Minibinder variants against a SocA-like Panacea domain

The target is an antitoxin SocA-like Panacea domain-containing protein. The site is a mostly helical surface that mixes nonpolar side chains with charged ones.

Target sequence: MLSVRFDSEKAIEAILYVASTTPISDIYHVGKILYFADRLHLERYGRLITGDNYLAMKDGPVAENVYDIIKIARGDGRFIPNGCDVDVIRSSLSVEGSNGNHQVRALRNFDEDVFSDSDIDCINEAIEKYGNLSFKEIRDISHDSVWMAADQNGEIPLEVIAASCKDGDKLVAYLNFSE

Starting binder: MTKKEKKQKMGAEYSKEFDRLVAEYVEAYRSGEASPEELQRLKSQTRTALRWMKYLGGPTKFENVDEYLEVLTA

In silico complex, binder last:
Amino acid sequence: MLSVRFDSEKAIEAILYVASTTPISDIYHVGKILYFADRLHLERYGRLITGDNYLAMKDGPVAENVYDIIKIARGDGRFIPNGCDVDVIRSSLSVEGSNGNHQVRALRNFDEDVFSDSDIDCINEAIEKYGNLSFKEIRDISHDSVWMAADQNGEIPLEVIAASCKDGDKLVAYLNFSE
Amino acid sequence: MTKKEKKQKMGAEYSKEFDRLVAEYVEAYRSGEASPEELQRLKSQTRTALRWMKYLGGPTKFENVDEYLEVLTA
């Protein structure tokens, strides 16, 4: 069984970093950049960056806890991820705009001390590769076999994400053995 | 097309890839020209295709690629 623990402090800093660095910083781009960064980091280093769960939603995989954090900042969050403080979230980021064009804005500098070099490298690669792509382009890319394997709106098992990586069979075996 | 129908289509594509890899393995094995490393690579790719058929589809006829390939090359 593959299990991970969500790191809420690191997740907030990851949102701040992506939102202040990516050329397109709406909720969709921020979330998908973190998803692709997680896939890169899992592939290369055998772990997720923040330990989030991914849901197979209509427009591709969604980072469950990151999205809950962003909704809290937007004012309509109903679920507080484990380890989160609502006041910390609302003093760290804001969400501006309407009608599906919601921009995530960092209200302070991110704390780089929560990241390893590999975390930042994978986030930067994801920003470079995906940060200027349109909604439709990212959605089409993200509707791959990983998304397809999960039930609609259901969890995407970490095993399935790992199996999609380079040398996926070895990665899956590594993750199951090292439990 | 519904997600279920797209999933079935994608599963069928992996089934075709599985069949192609099985045929390639058997040909390489019987030729006597493939290295042990090449045969292992083809077997590994065949396992991967079966794994994705399973994730995307439903029941597969095979549970052990190694055993299946061994029978075909006996």

All structures and outcomes here are computed, not measured, with each effect judged by comparing predicted interfaces. The binder has 74 residues, so any higher residue number belongs to the target.

In the starting design, our first lead, binder helix 1 lies against M148. Helix 2 sets W52 and Y55 against V160 and A163, while R51 pairs with E159 and D169. Each mutant is made from the current lead and compared with it.

1. Evaluated W52Q+L56W. This binder is predicted to bind more weakly than the current lead. W52 originally touches S145, V146, V160, A163 and S164, and L56 rests on M148 and A149. The mutant cannot be placed reliably, so lost ring packing at 52 and crowding at 56 are only possibilities.

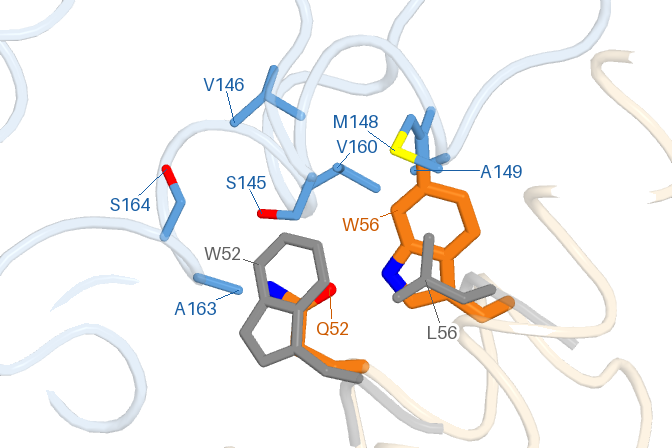
W52Q+L56W near target M148, A149, V160 and A163, with old side chains gray, new ones orange and target residues blue. Each close-up shows one of several predicted models, with close polar atoms joined by dashes; some don't hold up in repeat predictions, and the text doesn't count them.

2. Flagging Q40E+R51L — predicted to be far tighter than the current lead. On helix 2, Q40 has no stable partner, whereas E40 forms a salt bridge with K170. L51 trades arginine's two salt bridges for packing against D169 and V172, and R47 now meets D169, though close to the like-charged K170. Either the new charge pair or the nonpolar contact could be responsible. Both mutations carry forward.

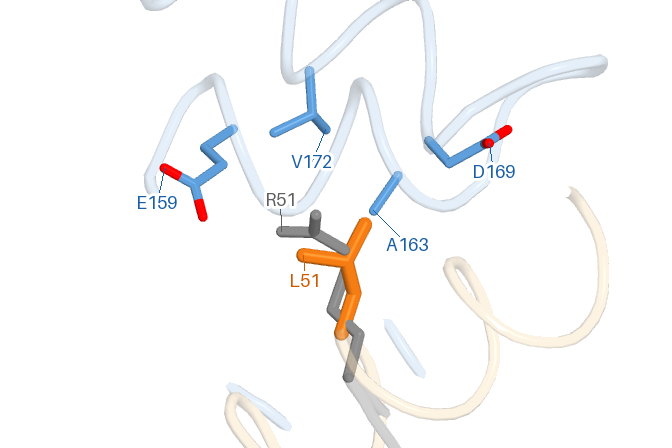
R51L beside target E159, A163, D169 and V172.

3. The L51I+W52A variant is predicted to bind the target far worse. No dependable binding geometry emerges. Alanine removes the broad ring spanning five target residues, a plausible cause, although isoleucine's branching near the backbone may also fit V172 less well.

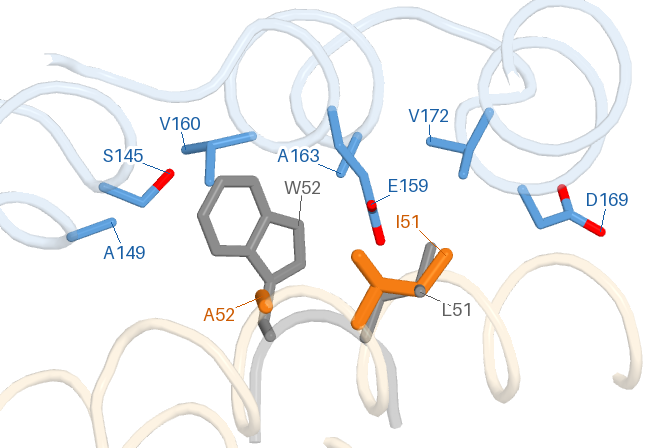
L51I+W52A with target V160, A163, D169 and V172.

4. In the E40R+Y55L variant, the binder's modelled hold is much weaker. Reversing the charge at 40 removes the K170 salt bridge. Y55 hydrogen-bonds to E159 and lies against E159, V160 and A163, while leucine, shorter and without a hydroxyl, only grazes them. Both losses may matter.

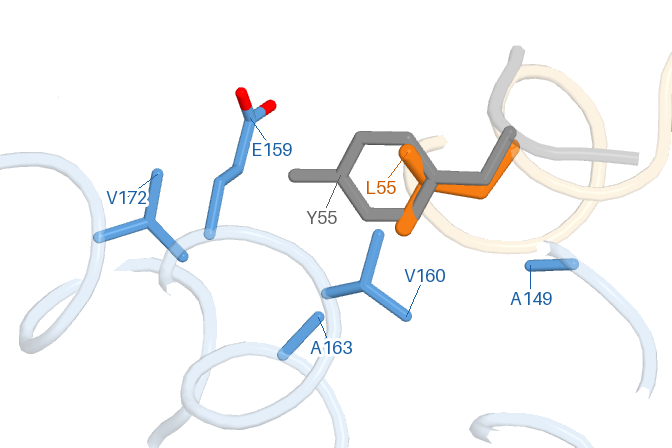
Y55L near target E159, V160 and A163.

5. Introduced into this binder, M10A+F62V is a predicted improvement for binding. M10 on helix 1 contacts S145 and M148, whereas alanine just brushes M148. Loop position 62 has no lasting target contact either way. Binder K3 gains a hydrogen bond to Q152, but the contacts offer no clear explanation. This becomes the current lead.

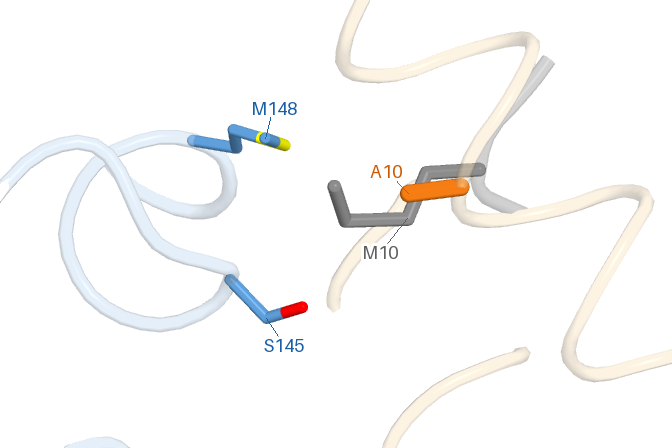
M10A beside target S145 and M148.

6. The K6A+S44N mutant is expected to bind much less tightly than the current lead. Position 6 still touches M148, but N44 only leans on D169, where serine makes a hydrogen bond. Binder K7 also loses its M148 contact and its bond to the A149 backbone. Serine's short hydroxyl may suit D169 better, though its effect is not isolated.

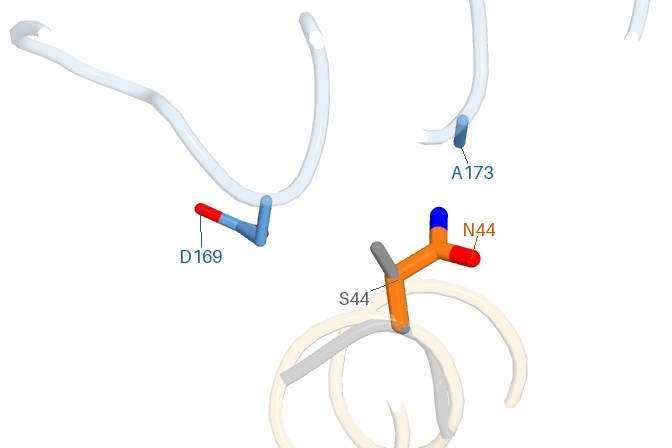
S44N near target D169 and A173, with the old binder overlaid on the new pose.

7. Evaluated E40L+Y55A. Computed binding is far weaker than for the current lead. Leucine cannot pair with K170, and alanine gives up the E159 hydrogen bond, scarcely reaching A149 and V160. Since position 40 is neutral here, this pair of positions can apparently suffer without the charge reversal of mutant 4.

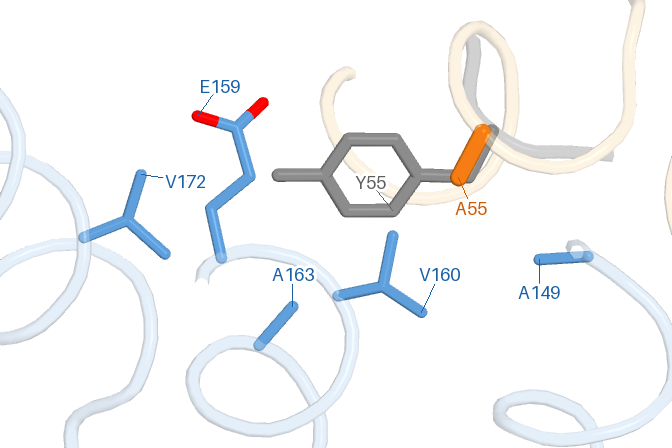
Y55A with target A149, E159, V160 and A163.

8. Flagging K3Y+W52Y — predicted to be much looser than the current lead. Y3 keeps the A150 backbone bond but swaps that to W147 for one to M148. Y52 hydrogen-bonds to the V160 and S164 backbones yet leaves V146, while L51 loses D169 and Y55 loses A163. The added polar bonds may not make up for disturbed packing along helix 2.

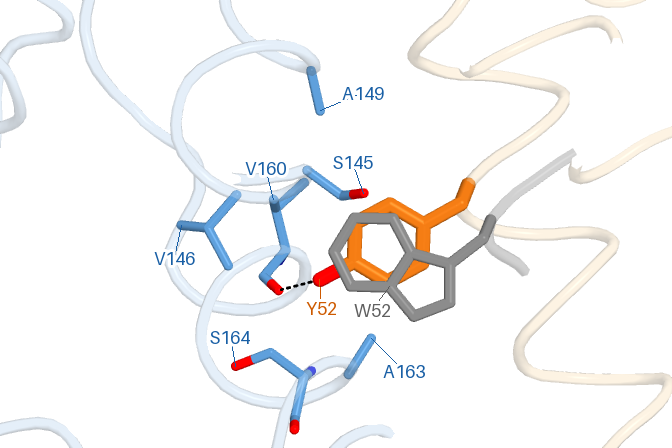
W52Y among target S145, V146, V160, A163 and S164.

9. The E40W+L51Y variant is modelled as binding the target far worse. W40 lies against K170 but cannot form glutamate's salt bridge. Y51 touches D169 and V172, as leucine does. Keeping the same neighbours seems insufficient when the charge pair disappears and both side chains grow.

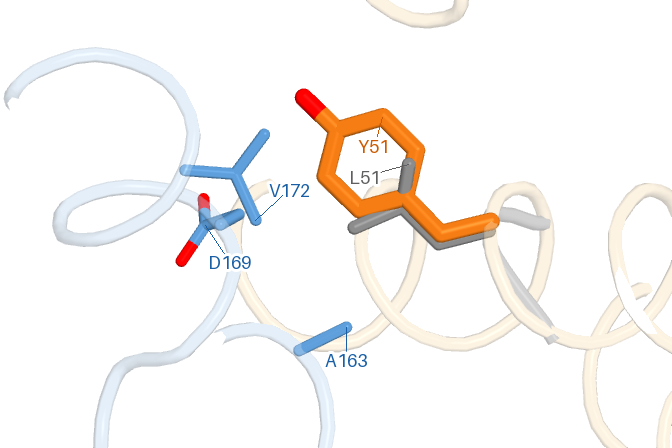
L51Y beside target A163, D169 and V172.

10. In the K7A+S44A variant, the predicted hold on the target is much weaker. A7 keeps M148 but loses lysine's packing and backbone hydrogen bond at A149. A44 has no hydroxyl for D169, and the E40 bridge to K170 also goes. Trimming these side chains may loosen both helices at once.

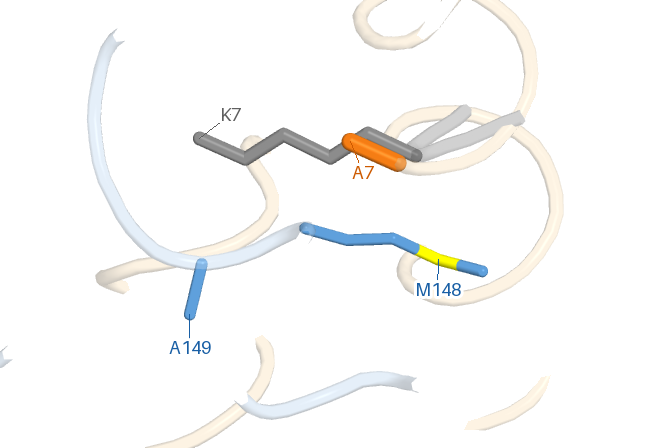
K7A next to target M148 and A149.

11. Introduced into this binder, S44E+W52R is a large setback for predicted binding. The mutant's placement is too uncertain to assign contacts. Glutamate replaces a hydrogen-bond donor beside acidic D169, and arginine brings charge to tryptophan's largely nonpolar patch, so either could be unfavorable.

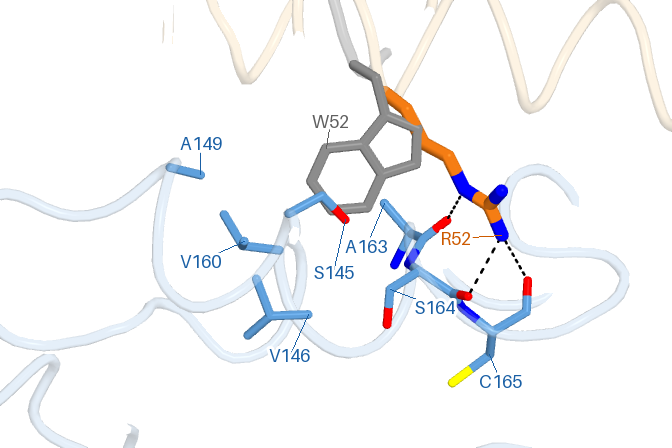
W52R with target V146, V160, A163 and S164.

12. The L51V+W52M mutant is expected to bind less tightly than the current lead. V51 touches E159 and A163 instead of D169 and V172. M52 retains S145, V160 and A163 but misses V146 and S164. These smaller hydrophobic residues appear to preserve only part of the fit.

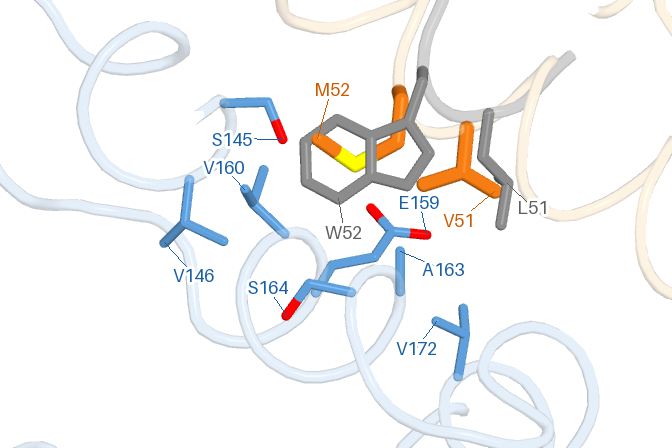
L51V+W52M near target V146, E159, V160, A163 and V172.

13. Evaluated L56M+G58V. This binder is predicted to bind more strongly than the current lead. M56 keeps leucine's contacts with M148 and A149 and also reaches S145, to which binder Y14 now hydrogen-bonds. Methionine's flexible length may help. Loop position 58 makes no consistent target contact before or after, but valine could act through loop shape. Both mutations are kept.

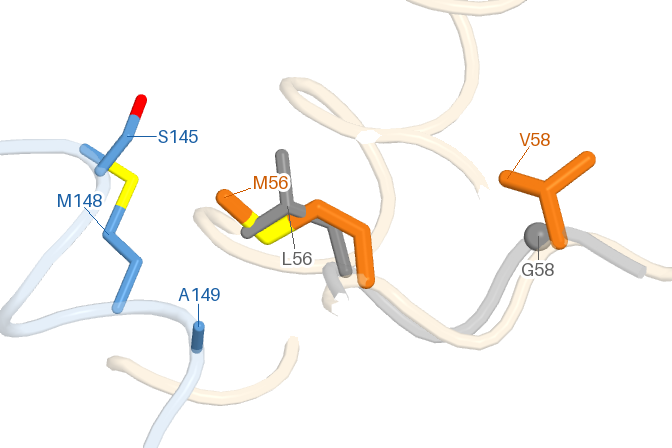
L56M+G58V with target S145, M148 and A149.

14. Flagging K7W+R47K — computed to be looser than the current lead. W7 only skims M148 and A149, losing the backbone bond. K47 still touches D169 but lacks arginine's salt bridge to it, and E40 and S44 both lose their links to K170. Positive charge alone may not replace arginine's reach and geometry.

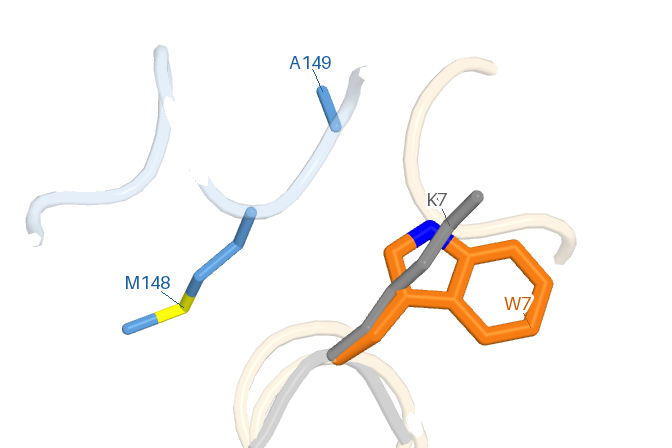
K7W beside target M148 and A149.

15. The K7F+R47N variant is predicted to bind the target far worse. Neither new side chain keeps a regular contact, so position 7 gives up M148 and A149, and position 47 gives up D169. The E40 and S44 links to K170 and the Y55 bond to E159 also vanish, suggesting disruption across the interface.

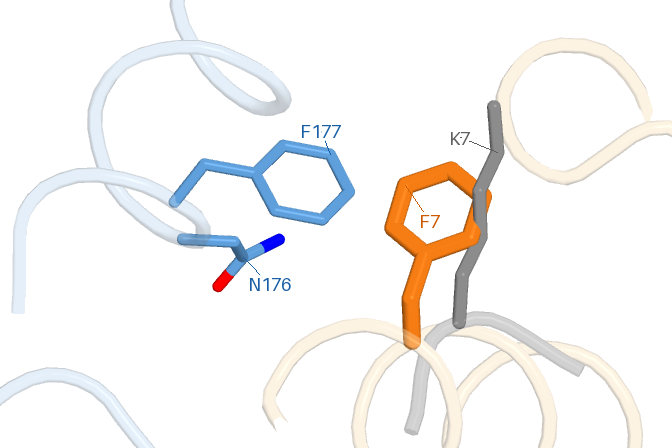
K7F with target N176 and F177, the old binder overlaid on the new pose.

The best design is mutant 13, which carries M10A+Q40E+R51L+L56M+G58V+F62V. It is predicted to bind far better than the start, with a confidently modelled interface.

Final sequence: MTKKEKKQKAGAEYSKEFDRLVAEYVEAYRSGEASPEELERLKSQTRTALLWMKYMGVPTKVENVDEYLEVLTA

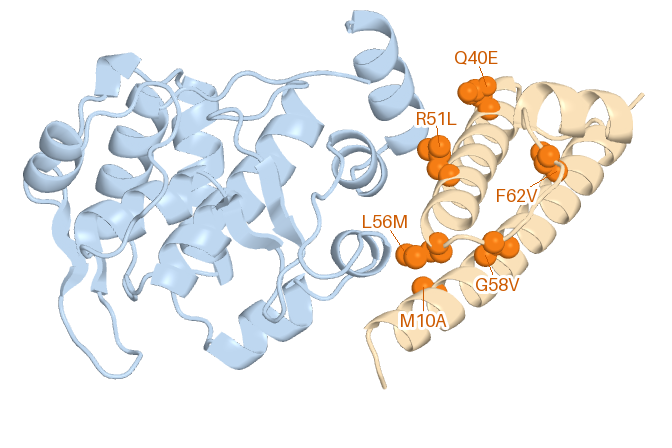
The final complex, with the target pale blue, the binder pale orange and side chains that differ from the start as orange spheres.

So what does this target want? Every mutant changes two positions, so individual preferences are inferences. On helix 2, the predictions favor tryptophan at 52 across V146, V160 and A163, and tyrosine at 55 for both packing and a bond to E159. Around these they favor medium-sized hydrophobic residues: leucine at 51 against V172 and methionine at 56 against S145, M148 and A149.

They also favor a polar network around D169 and K170, made of acidic E40, small hydroxyl-bearing S44 and long, basic R47. On helix 1, lysines at 3 and 7 bond to the target backbone, K6 rests on M148 and Y14 bonds to S145. The predictions argue against replacing W52, shrinking Y55, removing the acid at 40, exchanging S44 or R47, and putting alanine or an aromatic residue at 7.